# Varying a minibinder against ribonuclease VapC2

Our target was ribonuclease VapC2 from Rickettsia felis.

Target sequence: MIYMLDTNICVYAINKHPDSYYNNLELLAKNNTIAISSIVLAELQYGVSKSKKKEQNQSKLDIFLSRLEIIDFSAKCTFYYGELRTELEQKGLIIGNNDLLIASHAIAENATLVTNNIKEFKRIPNLILENWDK

Starting binder sequence: MSEENEKILQKFADETTEATPNDPNARIVAREALKAVRKRLAAGESNNEKIVVQALKLIKEIPDPEELARQVIELARQ

The two are predicted to dock like this:
């Protein structure tokens, strides 16, 4: 199975607070593909660029990225994004722009999105969610 | 993955970042090379420390990021 992590899950895993995120990633990677969207990577890279300890944080990010696959948000993903955004707008549901891109990517890859932000993402049809909060 | 192997990976990541501190292409290369090294270490191969030492040496010898990645990845497959 493909598990795609949202940005916050990645931050917890990188910082190992709590260690459970790091441990969950290691256990799942034995039999599954662990990945992130390039959209999530953009957010993580912004965090490094904004930080005071850029080289140290870049090194931490690169070692974390070595544990997983990076899947580019490709042209075919834009089709899923357009249909999803239209459907949510018709229902009057507002979701953050980057969250919508990330969710659309997970649907396009037929992946489970790992997030603790269940309340926001459960509003998206056909999105399979997993919560690593405990 | 052992704590010793995690320290080795951290050293490799630190050295790669210090060598190319504001070069996005080099960072992309470093991610691929680091991924290959991690995959090797997770497999439990007996000569892992030798491979990492050789990979760190290549960072200093090969200025072209794409050639560096190719050689580190090939090295990690040995």
């Amino acid at each position: 199975m493909i598990y795609m992590l949202d940005t916050n899950i990645c931050v917890y895993a990188i910082n190992k607070h709590p260690d459970s995120y790091y441990n969950n990633l290691e256990l799942l990677a034995k039999n599954n593909t662990i990945a992130i969207s390039s959209i999530v990577l953009a957010e993580l890279q912004y965090g490094v660029s904004k930080s005071k300890k850029k080289e140290q944080n870049q090194s931490k990010l690169d070692i974390f990225l070595s544990r997983l696959e990076i899947i580019d948000f490709s042209a075919k993903c834009t089709f899923y994004y357009g249909e999803l955004r239209t459907e949510l707008e018709q229902k009057g549901l507002i979701i953050g722009n980057n969250d919508l891109l990330i969710a659309s990517h997970a649907i396009a890859e037929n992946a489970t999105l790992v997030t603790n932000n269940i309340k926001e993402f459960k509003r998206i049809p056909n999105l399979i969610l997993e919560n690593w909060d405990k | 993955m052992s704590e010793e192997n995690e320290k080795i990976l951290q050293k490799f990541a630190d050295e790669t970042t210090e060598a190319t501190p504001n070069d996005p292409n080099a960072r992309i290369v470093a991610r691929e090379a680091l991924k290959a090294v991690r995959k090797r270490l997770a497999a439990g191969e007996s000569n892992n420390e030798k491979i990492v030492v050789q990979a760190l040496k290549l960072i200093k010898e090969i200025p072209d990021p794409e050639e560096l990645a190719r050689q580190v990845i090939e090295l990690a497959r040995q």

Every structure and binding outcome here was predicted by computer, not measured.

## P to K at position 21, L to V at 34, R to Y at 38

We began with these three changes, and predicted binding was greatly improved. Binder K21 reached target E55, where proline had made no lasting contact. The smaller V34 kept target D62 but let go of I63 and S66, while Y38 lay against target S66 and R67, as arginine had. We could not divide the credit, and all three passed into the parent, our best design so far.

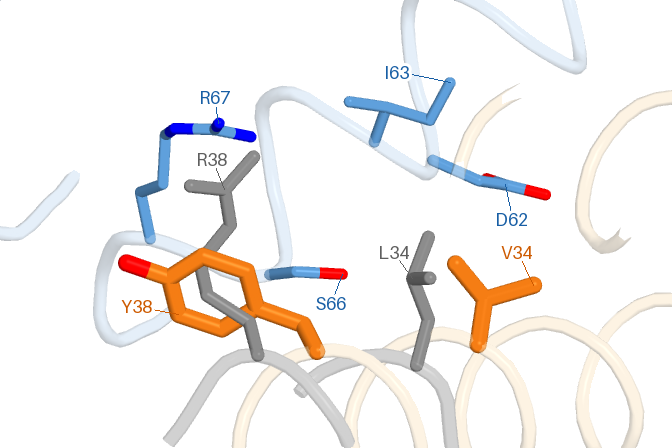
L to V at position 34 and R to Y at 38, with old side chains gray, new ones orange, and target D62, I63, S66 and R67 blue. Each close-up shows one of several predicted models, with close polar atoms joined by dashes; the description keeps to bonds found in a majority of the models.

## N to D at position 47

This step put an acid in a binder loop, and predicted binding was essentially unchanged. Neither residue engaged the target steadily, so the charge presumably had little to act on. The parent stayed.

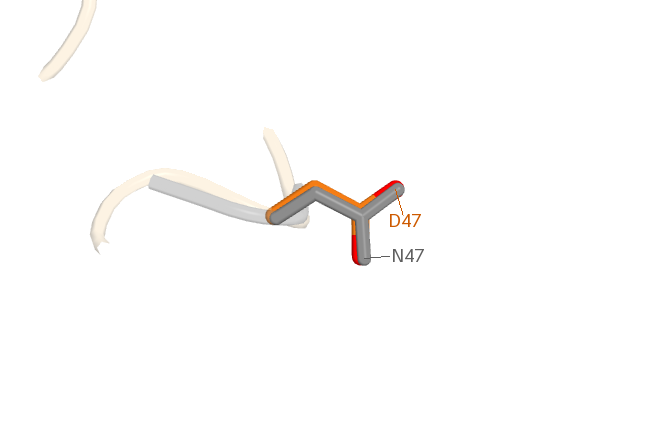
N to D at position 47, with no target residue near enough to show.

## Q to V at position 10, E to T at 18, Y to Q at 38

This combination ranked about level with the parent and was not kept. Binder V10 still touched target I63 but lost the hydrogen bond to S59. T18 hydrogen-bonded to target E55, replacing a like-charge encounter, and Q38 stayed against target S66 and R67. Gains and losses may have cancelled.

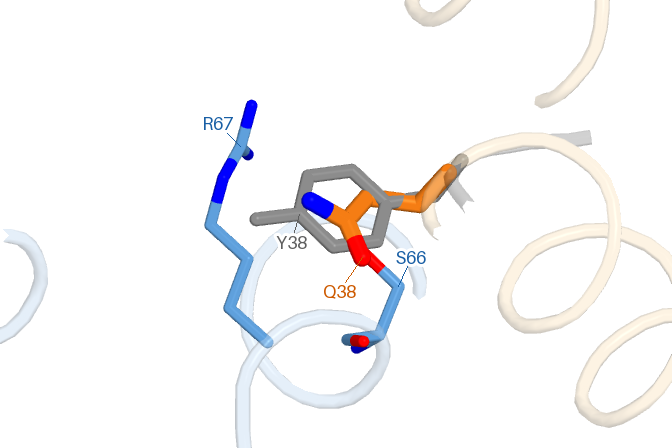
Y to Q at position 38, beside target S66 and R67.

## T to Y at position 17

With tyrosine here, predicted binding was reduced. The ring touched target E55 and Q58, just as threonine had, but binder Q10 and D14 each lost hydrogen bonding to target S59. Its bulk may have nudged the first helix out of place.

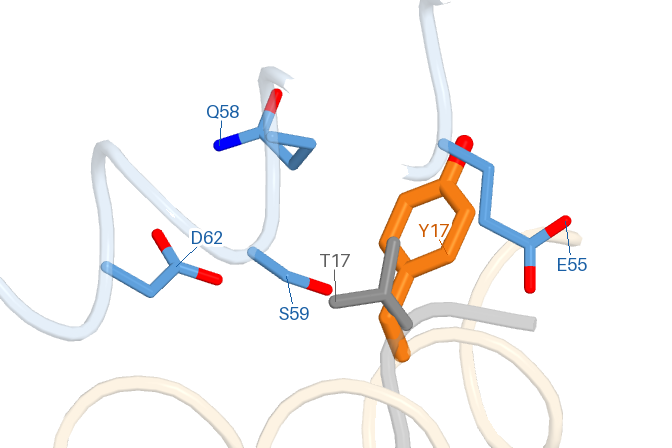
T to Y at position 17, among target E55, Q58, S59 and D62.

## A to H at position 13

Histidine at this first-helix position brought a large predicted loss. Alanine had rested against target I63, and after the change the binder could not be placed reliably. A likely reading is that the space fitted a methyl group but not a ring.

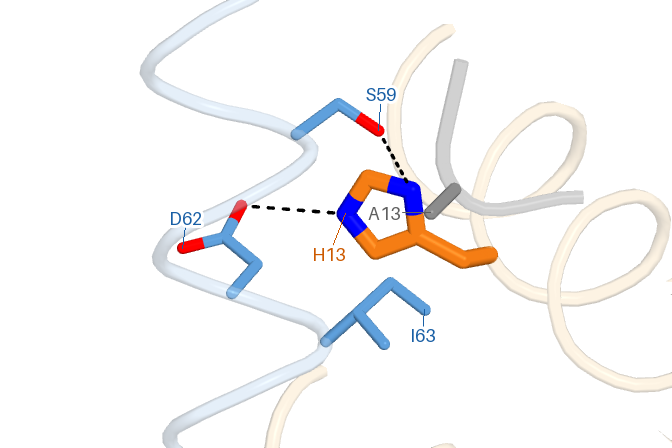
A to H at position 13, facing target S59, D62 and I63.

## Y to D at position 38

The aspartate variant ranked worse. Like tyrosine, it touched target S66 and R67, and it even added a hydrogen bond to the first and a salt bridge to the second. But binder D14 and K35 lost backbone-mediated hydrogen bonds with target S59 and L68. The new charge pair apparently did not make up for these and for the ring's broad surface.

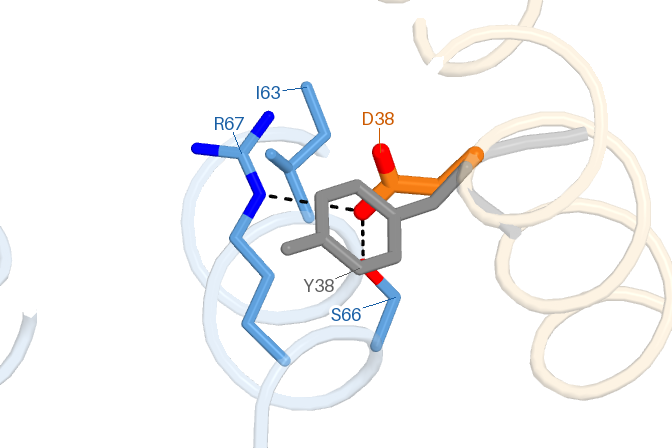
Y to D at position 38, with target I63, S66 and R67.

## E to K at position 18, A to G at 30, L to A at 68

This design was predicted to bind more tightly, and it became the parent. Yet none of the new residues touched the target steadily. So what might have helped? Binder E18 had sat near target E55, acid beside acid, and with it gone, binder K21 formed a salt bridge to E55. Relief of repulsion was plausible, though the changes at 30 and 68 could also have contributed.

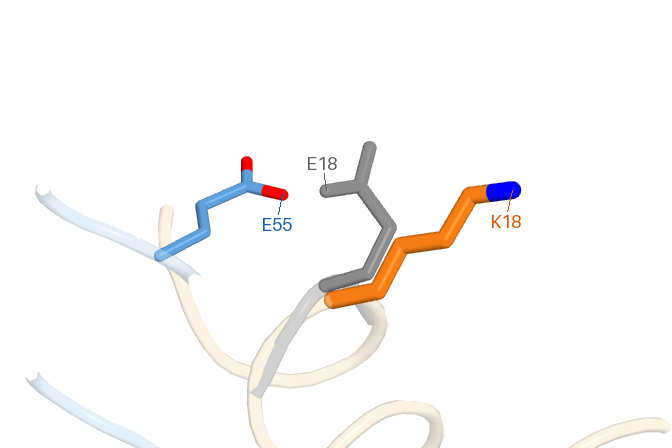
E to K at position 18, near target E55.

## Q to R at position 10, V to L at 34, E to S at 61

Together these gave a predicted loss. Binder R10 stayed on target I63 but traded the hydrogen bond with S59 for a salt bridge with D19. L34 touched target D62 and I63, as valine had, and position 61 remained out of contact. Meanwhile binder L9 slipped off target I63, and binder R31 packed less closely against D62, perhaps displaced by the larger side chains.

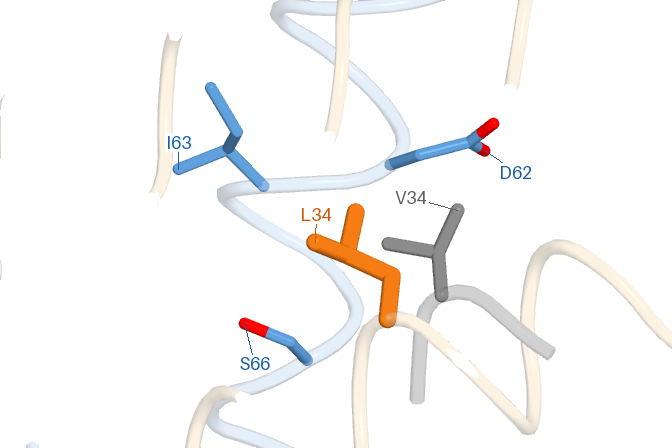
V to L at position 34, opposite target D62, I63 and S66.

## Q to I at position 10

Predicted binding was improved, and isoleucine entered the parent. It gave up glutamine's hydrogen bond to target S59 and kept the contact with I63. A branched hydrocarbon was probably the better partner for that nonpolar side chain. Elsewhere, binder Y38 and the backbone of M1 gained hydrogen bonds to target E26.

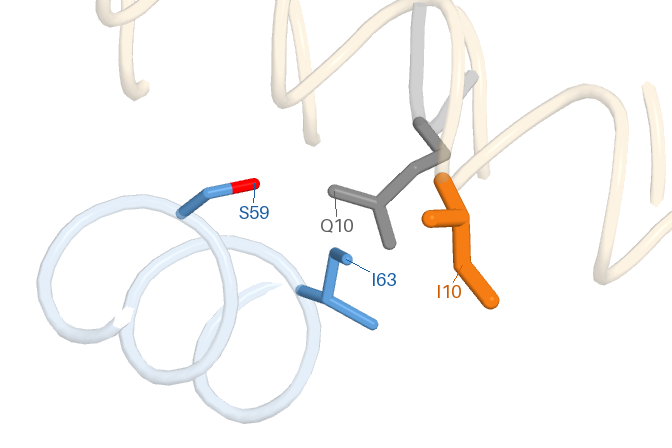
Q to I at position 10, alongside target S59 and I63.

## V to F at position 34, K to M at 35, Y to E at 38

These second-helix changes ranked far worse, leaving no trustworthy model of the complex. In the parent, V34 only grazed the target, K35 paired with target E69, and Y38 bonded to target E26. Methionine removed a charge, glutamate put an acid near an acid, and phenylalanine added bulk. Any of them could have been responsible.

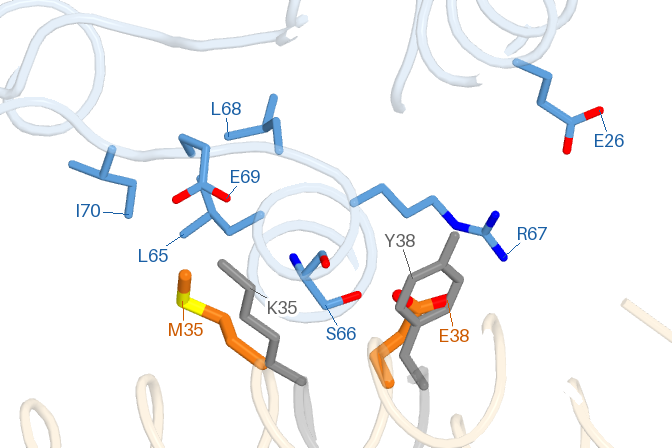
K to M at position 35 and Y to E at 38, with target E26 and L65 through I70.

## I to K at position 10

The lysine variant was predicted to bind more weakly. It still reached target I63, but the hydrogen bonds from binder M1 and Y38 to target E26 disappeared. That fitted the idea that I63 preferred a nonpolar neighbour.

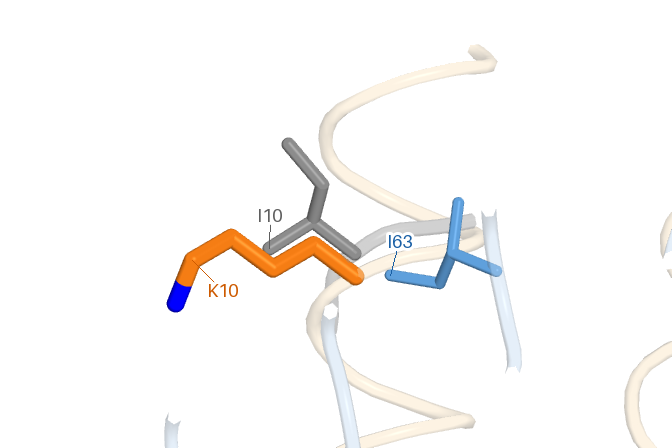
I to K at position 10, next to target I63.

## T to V at position 17

Swapping a hydroxyl for a methyl left predicted binding about the same, so T17 stayed. Valine kept target E55 and Q58 and added S59, while target D62 switched its salt bridge from binder R31 to R27. Set beside the tyrosine result, this suggested that size mattered more here than polarity.

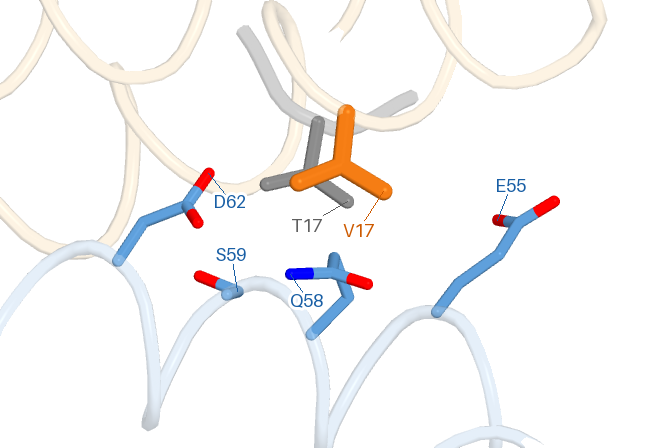
T to V at position 17, among target E55, Q58, S59 and D62.

## A to N at position 13, D to S at 14, K to L at 35

Predicted binding was sharply reduced, and the binder's placement became uncertain. Asparagine enlarged the residue facing target I63, serine shortened the one bonded to target S59, and leucine could not form a salt bridge with target E69. Crowding at 13 would have echoed the histidine result, but this step did not isolate it.

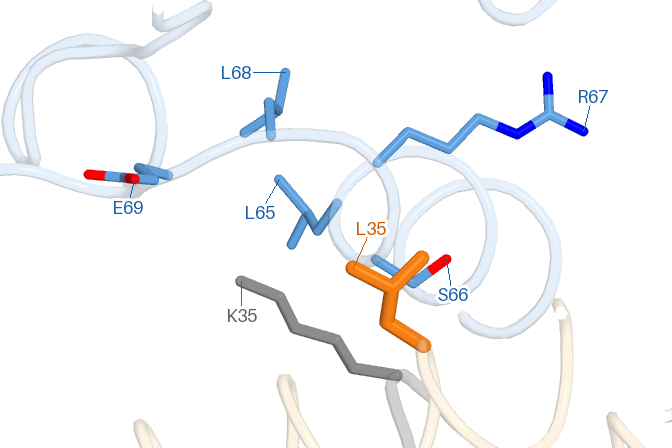
K to L at position 35, along target L65 through E69.

## Y to K at position 38

This single change caused a large predicted loss. Tyrosine had lain across target E26, S66 and R67, and with lysine no dependable arrangement emerged. Losing the ring and facing R67 with a positive charge may both have hurt. The starting binder had docked with arginine here, though, so charge alone was an incomplete explanation.

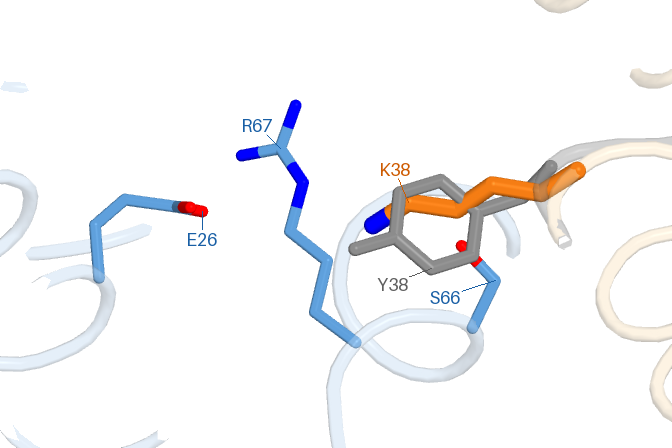
Y to K at position 38, with target E26, S66 and R67.

## D to N at position 14

Predicted binding was effectively unchanged, and the parent kept D14. Asparagine preserved both backbone and side-chain hydrogen bonding with target S59, suggesting that those bonds mattered more than the charge.

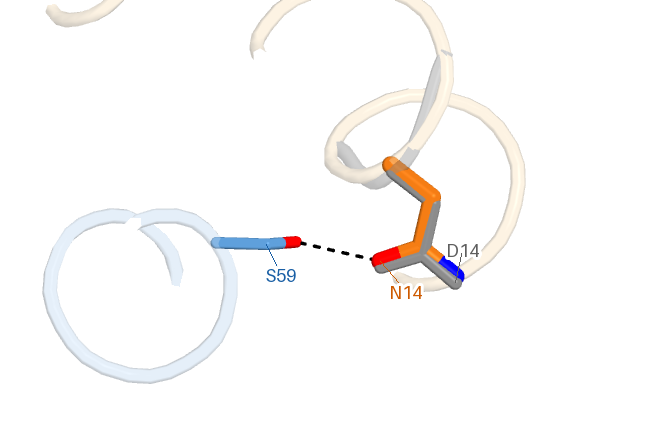
D to N at position 14, beside target S59.

## L to D at position 9

Aspartate here ranked far worse. Leucine had leaned on target I63, whereas the acid formed a salt bridge with target R67. Binder E6 lost its own pairing with R67 and turned to target K16. The new charge pairs seemingly could not repay the loss of nonpolar cover over I63.

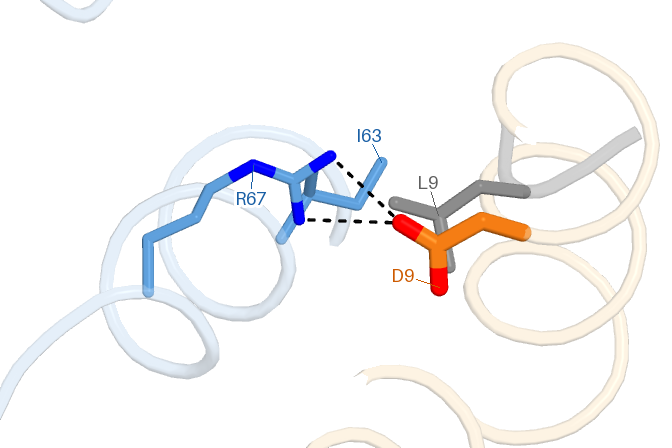
L to D at position 9, with target I63 and R67.

## A to I at position 13, R to Y at 31, Y to Q at 38

This variant was predicted to bind much more weakly, and its contacts could not be read with confidence. Isoleucine may have crowded target I63. Tyrosine at 31 replaced an arginine that had hydrogen-bonded to target Q45, touched L65 and paired with D62. Glutamine removed the ring at 38, although an earlier combination had tolerated that. No one change could take the blame.

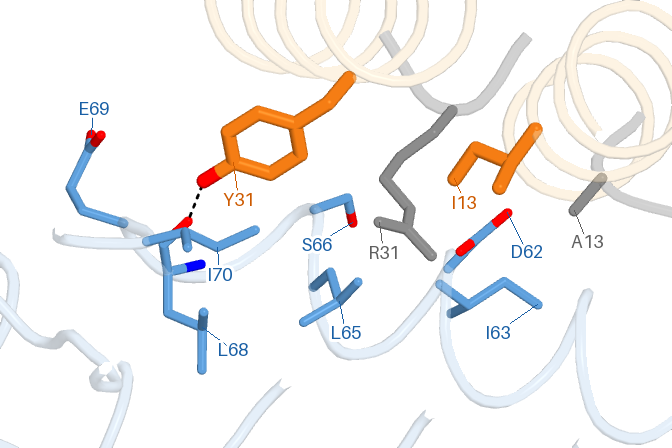
R to Y at position 31 and A to I at 13, with target residues including D62, I63, L65 and S66.

## The resulting design

The best design was the parent formed by Q to I at position 10, which ranked far better than the start. It carried I10, K18, K21, G30, V34, Y38 and A68.

Final binder sequence: MSEENEKILIKFADETTKATKNDPNARIVGREAVKAVYKRLAAGESNNEKIVVQALKLIKEIPDPEEAARQVIELARQ

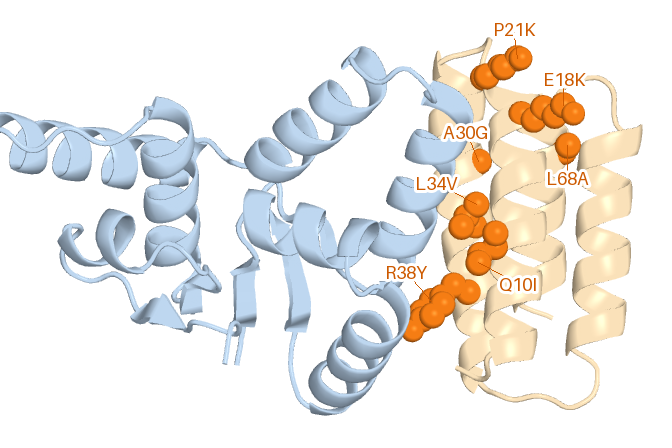
The final complex, with the target pale blue, the binder pale orange, and side chains that differ from the start as orange spheres.

## What VapC2 wanted from a binder

On the binder's first helix, the predictions favored nonpolar cover for target I63, from L9, I10 and a small A13. They also favored a hydrogen-bonding residue at 14 for target S59 and a compact one at 17. Near target E55, the preferred designs had lysine at 21 and no acid at 18, though neither change was tested alone.

On the second helix, the favored design kept R31 against target D62 and K35 against target E69, both replaced only in combinations. Tyrosine was the best-supported choice at 38, spanning target E26, S66 and R67.

The predictions argued against bulk at 13 or 17, and against charge at 9, 10 or 38, even where it offered a new salt bridge.